Biochemist: The target is a DNA-binding protein from Sulfolobaceae, possibly just one domain. What is the site like?

Structural biologist: It spans largely hydrophobic strands, neighbouring loops and a little of a helix. Every structure and binding effect we discuss is computed rather than measured.

Biochemist: The target sequence is MEVYEYVYTAGKNGEEFFKALKDKKILGGRCEKCGRVFVPPKMFCEYCFGLLKLEEIKGKPIIDSFTVIYYDNDGKKLETPITVGFISFEGVEGGILAYVEGVPEIGKEVEILEYNIPLRVKVK

The starting 67-residue minibinder is QKKKIVLLEFVETENGIEVIVTESENNKEVFSVEEFLKGIPPLEFRAAFEIYKKRGGKPLPFLFVVD

Backbone model:
């Protein structure tokens, strides 16, 4: 089992978001003023500046956008290109980056395989 | 092992596309995207930037692991 000490930067909501990932839960932040939900959960709503309160995201994860990466961090061509997607959730603004397995298509639902940063997901 | 997670945000400004790096409530740094694209930027950053462009420049916050 890999043991990490995490230093998180977006205040208490970020700490709880990261703890929840270890329990295979994705938290969003619901604005107390307008009711919008955001992921990742900052402290305040970007529209009305209301405080974001944490809640578990129950919305379906979907590929919002994706791209394919052909070179590693050393500039060397990857033997297998890596698909990276921006995963959105129904009813939630924002999203989380993921490595995508399968044939990506905007609007396709995914299954979350690993709750890491980035996520690892598979096209359903 | 110790990992740092930062919040990165792409935003369009009068000076071009900038990256806001938030390490804590009191530690935010702003960089031009060009500073991050010099050399070979990390895979996750490259992907996020391509996605940001495909999304028409809408703000795109994402969590990024820094060692």
């Amino acid at each position: 089992m890999e043991v990490y000490e995490y230093v998180y930067t977006a205040g208490k909501n970020g700490e709880e978001f990261f703890k929840a990932l270890k329990d295979k839960k994705i938290l969003g932040g619901r604005c107390e003023k307008c009711g919008r939900v955001f992921v990742p959960p900052k402290m305040f709503c970007e529209y009305c500046f209301g405080l974001l309160k944490l809640e578990e995201i129950k919305g379906k994860p979907i590929i919002d956008s994706f791209t394919v990466i052909y070179y590693d961090n050393d500039g060397k061509k990857l033997e297998t290109p890596i698909t990276v997607g921006f995963i959105s959730f129904e009813g939630v603004e924002g999203g989380i980056l993921a490595y995508v397995e399968g044939v990506p298509e905007i609007g396709k639902e995914v299954e979350i395989l690993e709750y890491n940063i980035p996520l690892r997901v598979k096209v359903k | 092992q110790k990992k740092k997670i930062v919040l990165l945000e792409f935003v369009e400004t009068e000076n071009g596309i900038e990256v806001i790096v938030t390490e804590s409530e009191n530690n935010k740094e702003v960089f031009s995207v060009e500073e991050f694209l010099k050399g070979i930027p990390p895979l996750e950053f490259r992907a996020a930037f391509e996605i940001y462009k495909k999304r028409g420049g809408k703000p795109l916050p994402f969590l990024f692991v820094v060692d």

The first candidate changes Glu25 to Thr, Arg55 to Asn and Pro61 to Phe. What happens?

Structural biologist: Binder Glu25 and Pro61 only graze the target, while helical Arg55 forms a salt bridge with target Asp64 and rests against Ser65 and Phe86. The candidate underperforms in silico. Phenylalanine reaches target Pro40 and Lys42, but the pose shifts and the salt bridge disappears, a plausible cost.

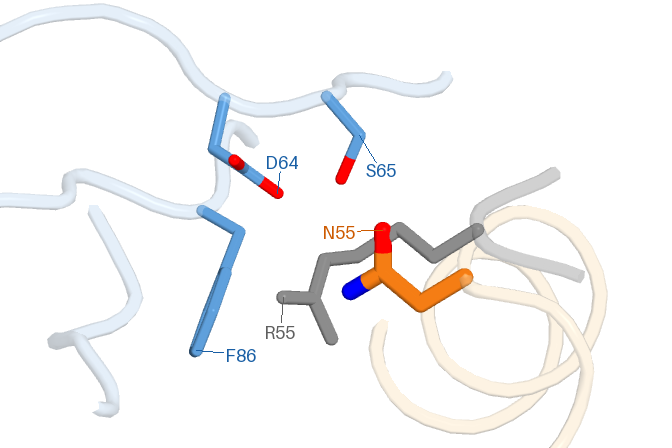
Arg55 to Asn near target Asp64, Ser65 and Phe86, with the old side chain gray, the new orange and target residues blue. Only one of the repeated predictions is pictured each time, with dashes for its possible hydrogen bonds; the text goes by what most predictions agree on, which may be fewer bonds.

Biochemist: What about Leu60 to Met alone?

Structural biologist: This leucine, in the fourth strand, lies against target Phe86. The change is expected to help, giving us the current lead. Methionine touches the same ring, perhaps fitting better through its flexibility.

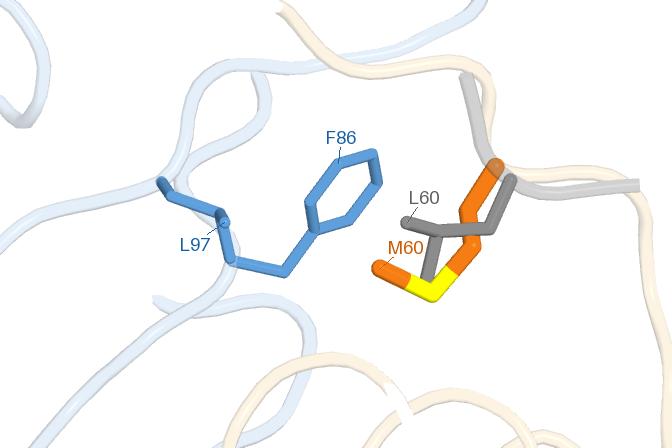
Leu60 to Met beside target Phe86 and Leu97.

Biochemist: And Leu7 to Gln, Glu50 to Lys and Phe62 to Tyr?

Structural biologist: The originals contact target Lys42, Thr67 and Leu97, respectively. This candidate badly underperforms the current lead in silico. No reliable pose emerges, so contacts cannot explain why.

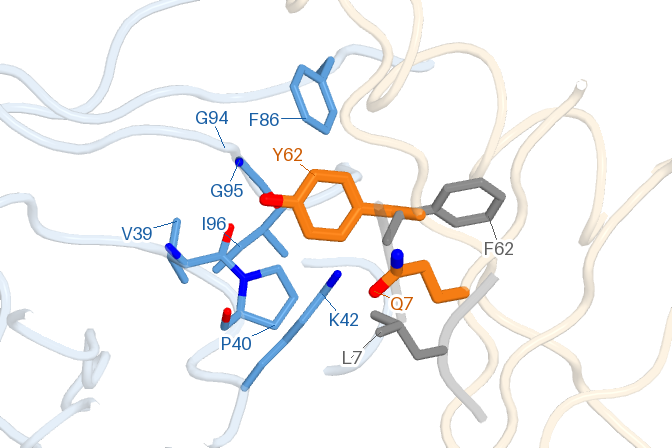
Leu7 to Gln and Phe62 to Tyr, overlaid on the earlier pose, near target Pro40, Lys42 and Phe86.

Biochemist: Pro41 to Lys, Leu43 to Phe and Phe62 to Leu?

Structural biologist: The proline's backbone hydrogen-bonds to target Asn73, the leucine skims that region, and the phenylalanine meets target Leu97. In silico it's a draw, so the current lead stays. The backbone bond survives, binder Phe43 contacts target Ile69 and Ile82, and binder Leu62 meets target Phe86 and Leu97, suggesting some tolerance here.

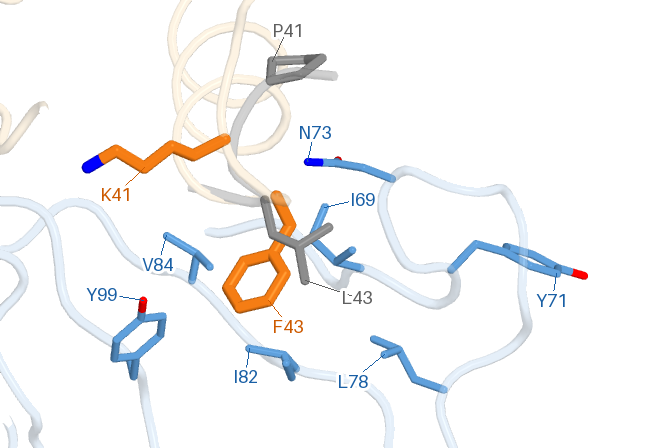
Leu43 to Phe and Pro41 to Lys near target Ile69, Asn73 and Ile82.

Biochemist: How about Ser24 to Asn, Arg46 to Gln and Ala48 to Met?

Structural biologist: The serine and alanine brush target Thr9 and Leu97; the arginine hydrogen-bonds to target Asn73 and the Tyr71 backbone. Together the changes are expected to hurt. Methionine adds packing against target Phe86 and Leu97, but the shorter glutamine holds only Asn73, which may outweigh that gain.

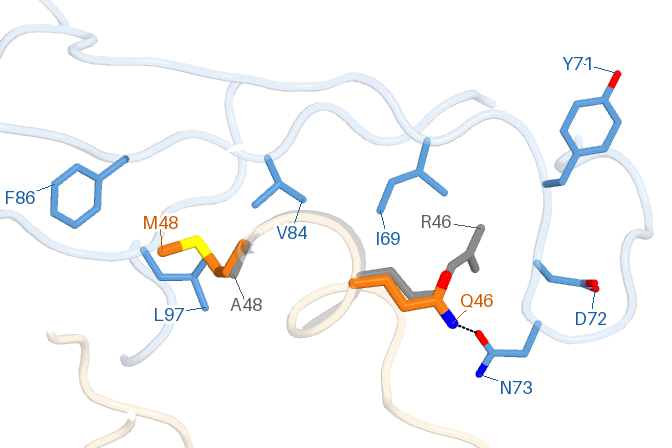
Arg46 to Gln and Ala48 to Met near target Tyr71, Asn73 and Leu97.

Biochemist: Lys4 to Arg, Glu29 to Lys and Val65 to Pro?

Structural biologist: Only the valine has a steady partner, target Ile117. This candidate outperforms in silico and becomes the current lead. Proline covers target Ile117 and Pro118, arginine meets target Val7, and binder Lys29 stays uninvolved. Either added contact could contribute.

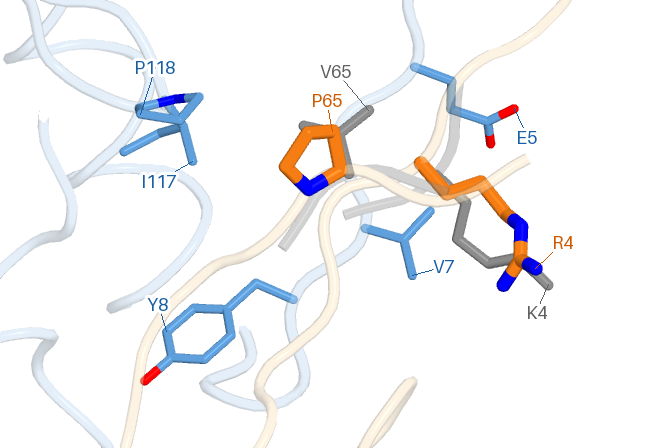
Val65 to Pro and Lys4 to Arg near target Val7, Ile117 and Pro118.

Biochemist: What of Glu25 to Trp, Glu44 to Lys and Phe64 to Trp?

Structural biologist: In order, the originals graze target Thr9 and Met43, hydrogen-bond to Tyr99, and contact Leu97. The set is expected to hurt considerably. Lysine still touches target Tyr99 but loses the hydrogen bond, possibly because its side chain cannot accept one. Neither tryptophan gains a firm new partner.

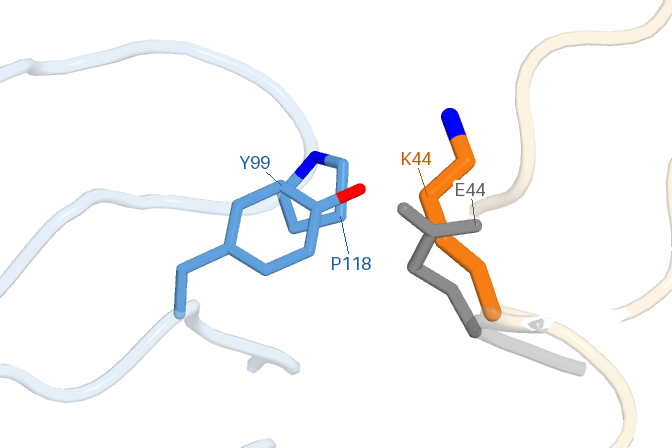
Glu44 to Lys beside target Tyr99 and Pro118.

Biochemist: Ile5 to Val, Glu23 to Asp and Pro41 to Asp?

Structural biologist: The isoleucine pairs backbones with target Val7 and contacts Tyr6, Phe18 and Ile117. The glutamate is peripheral; the proline bonds to target Asn73. Predicted binding is about level, leaving the current lead in place. The pose shifts, bringing valine against target Pro40 and Lys42, so new contacts may offset lost ones.

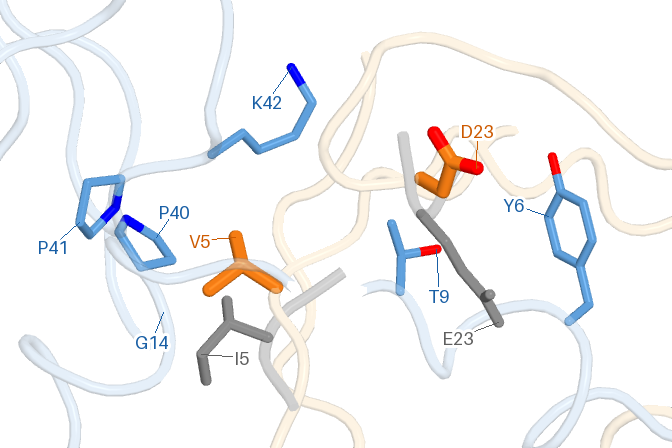
Ile5 to Val and Glu23 to Asp near target Tyr6, Pro40 and Lys42, with the old binder overlaid on the new pose.

Biochemist: And Ile40 to Thr, Arg46 to Phe and Lys54 to Gln?

Structural biologist: The isoleucine touches target Asn73, the arginine hydrogen-bonds along target Tyr71 through Asn73, and the lysine bonds to target Phe66 and Thr67. In silico, this underperforms. Threonine's contact is faint, phenylalanine merely packs, and glutamine keeps only the Phe66 bond. Lost hydrogen bonds probably matter.

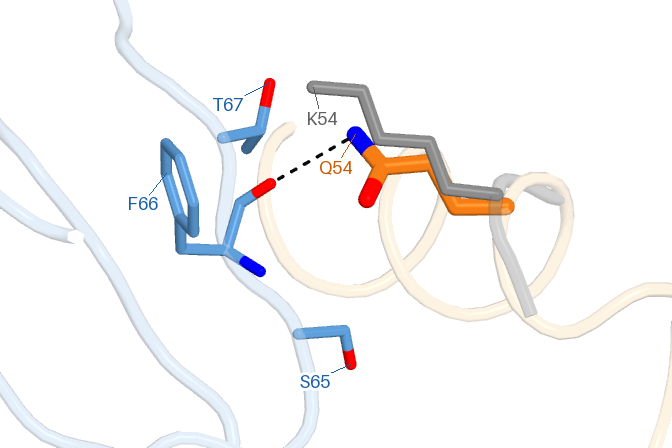
Lys54 to Gln beside target Ser65, Phe66 and Thr67.

Biochemist: Glu44 to Tyr by itself?

Structural biologist: The glutamate leans on target Tyr99 and hydrogen-bonds to it. Replacing it is expected to hurt. Tyrosine contacts target Leu97, Tyr99 and Pro118, but that apparently cannot repay the missing bond and packing lost elsewhere.

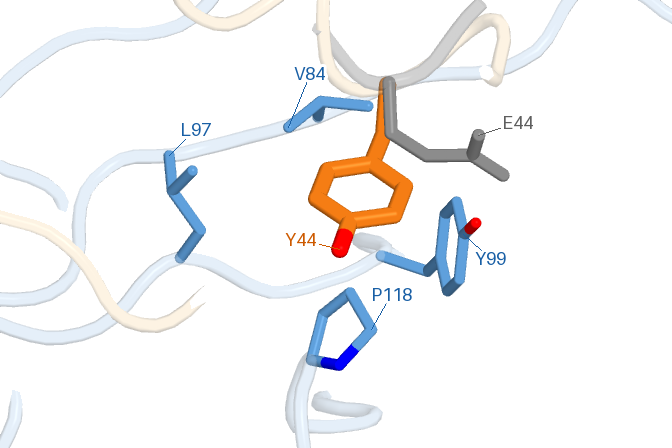
Glu44 to Tyr among target Leu97, Tyr99 and Pro118.

Biochemist: Glu25 to Asn, Pro41 to Thr and Ala47 to Phe?

Structural biologist: The glutamate is marginal, the proline bonds to target Asn73, and the helical alanine sits against target Ile69 and Val84. This underperforms heavily in silico. Phenylalanine also reaches target Ile82 and Tyr99, but the pose moves and threonine loses the Asn73 bond. The ring may be too bulky.

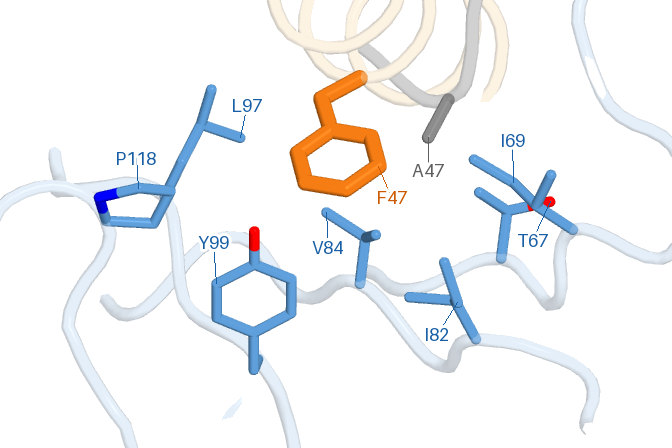
Ala47 to Phe among target Ile69, Ile82, Val84 and Tyr99.

Biochemist: How about Pro42 to Lys, Glu50 to Asp and Pro61 to Thr?

Structural biologist: Neither proline makes firm contact, and the glutamate rests on target Thr67. The candidate outperforms in silico and takes over as the current lead. Aspartate retains that contact, while lysine and threonine only brush the target. Packing is gained and lost elsewhere, leaving the cause unclear.

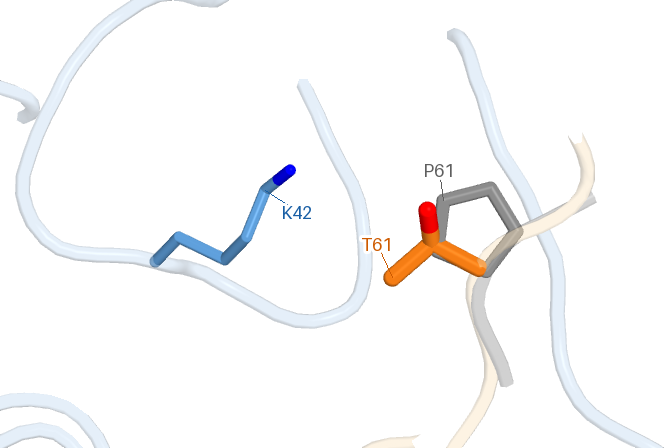
Pro61 to Thr beside target Lys42.

Biochemist: Ala47 to Leu alone?

Structural biologist: The alanine still nestles against target Ile69 and Val84. This change is expected to hurt greatly. Leucine adds target Thr67, but nearby binder residues lose target Asp72, Asn73 and Leu78. As with phenylalanine, extra bulk probably keeps the helix from seating closely.

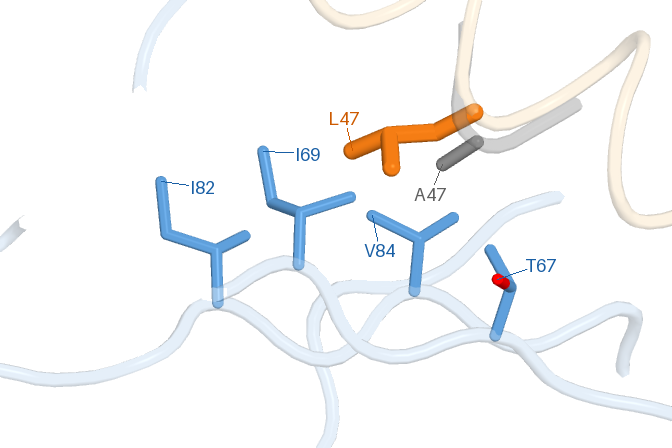
Ala47 to Leu among target Thr67, Ile69 and Val84.

Biochemist: Arg4 to Lys, Glu23 to Asp and Pro65 to Val?

Structural biologist: The arginine contacts target Val7, the glutamate skims Tyr8 and Thr9, and the proline covers Ile117 and Pro118. The combination underperforms in silico. Lysine loses target Val7, valine keeps only Ile117, and binder Glu44 releases target Tyr99. Any of these could contribute.

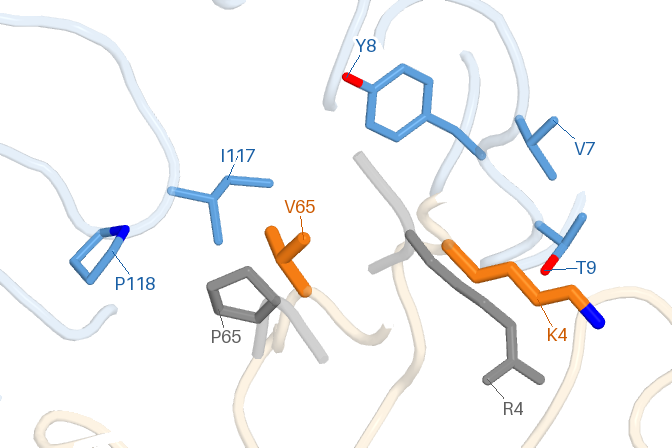
Arg4 to Lys and Pro65 to Val near target Val7, Ile117 and Pro118.

Biochemist: Thr22 to Ile, Leu43 to Lys and Glu44 to Pro?

Structural biologist: The threonine meets target Tyr8, the leucine meets Asp72 and Leu78, and the glutamate bonds to Tyr99. These changes are expected to hurt severely. Lysine finds target Ile69 and Asn73, but isoleucine disengages and binder positions 44 and 46 lose their hydrogen bonds. Proline may also disturb the helix.

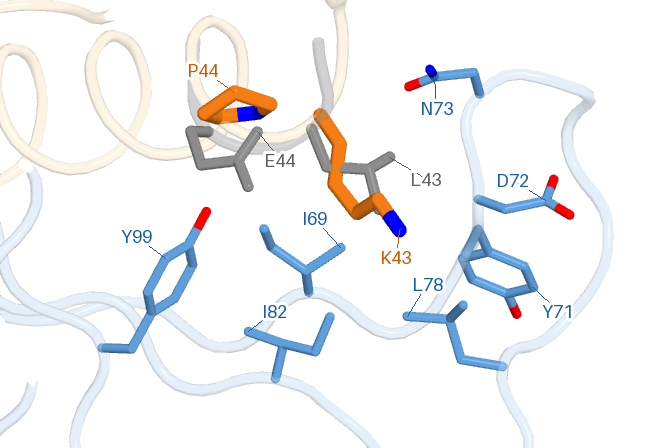
Leu43 to Lys and Glu44 to Pro near target Ile69, Asn73 and Tyr99.

Biochemist: Ile5 to Val, Leu43 to Lys and Met60 to Leu?

Structural biologist: On the target, the isoleucine touches Tyr6, Phe18 and Ile117, the leucine Asp72 and Leu78, and the methionine Phe86. The candidate roughly ties in silico, so the current lead stands. Valine pairs backbones with target Val7, lysine contacts Ile69, Asp72 and Ile82, and leucine keeps Phe86. Binder Lys43 therefore seems tolerable in this combination.

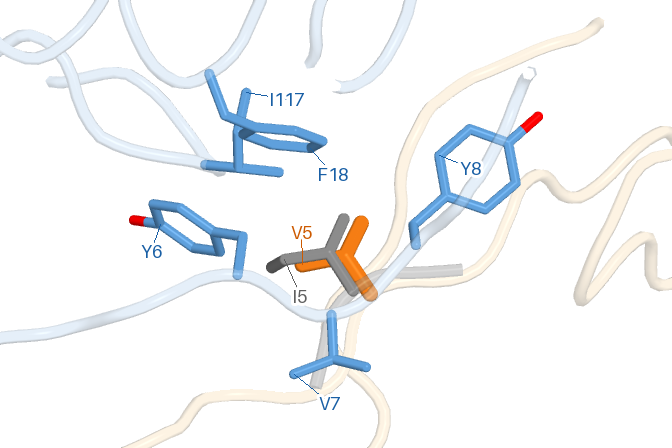
Ile5 to Val near target Tyr6, Val7 and Phe18.

Biochemist: Which design is best overall?

Structural biologist: The current lead, carrying Arg4, Lys29, Lys42, Asp50, Met60, Thr61 and Pro65, far outperforms the start in silico. Its sequence is QKKRIVLLEFVETENGIEVIVTESENNKKVFSVEEFLKGIPKLEFRAAFDIYKKRGGKPMTFLFPVD

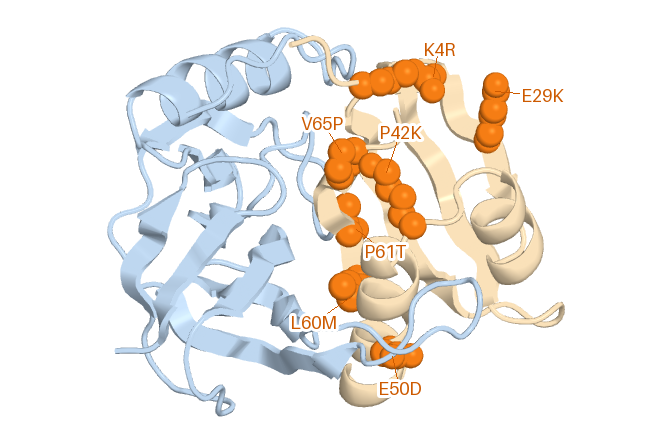
The final complex, with the target pale blue, the binder pale orange and side chains differing from the start as orange spheres.

Biochemist: So what does this target want?

Structural biologist: The predictions favor a closely seated helix, with small Ala47 against target Ile69 and Val84, and hydrophobic binder Ile51 alongside. They favor polar partners around it: binder Glu44 for target Tyr99, binder Arg46 for the target's Asn73 loop, and binder Arg55 for target Asp64, though neither arginine is changed alone.

Binder Ile5, Met60, Phe62, Leu63 and Pro65 supply nonpolar packing, and the amino terminus pairs backbones with the target. Of the retained changes, only Met60 earns individual credit. Above all, the predictions argue against enlarging binder Ala47 or surrendering binder Glu44's hydrogen bond, even for extra packing.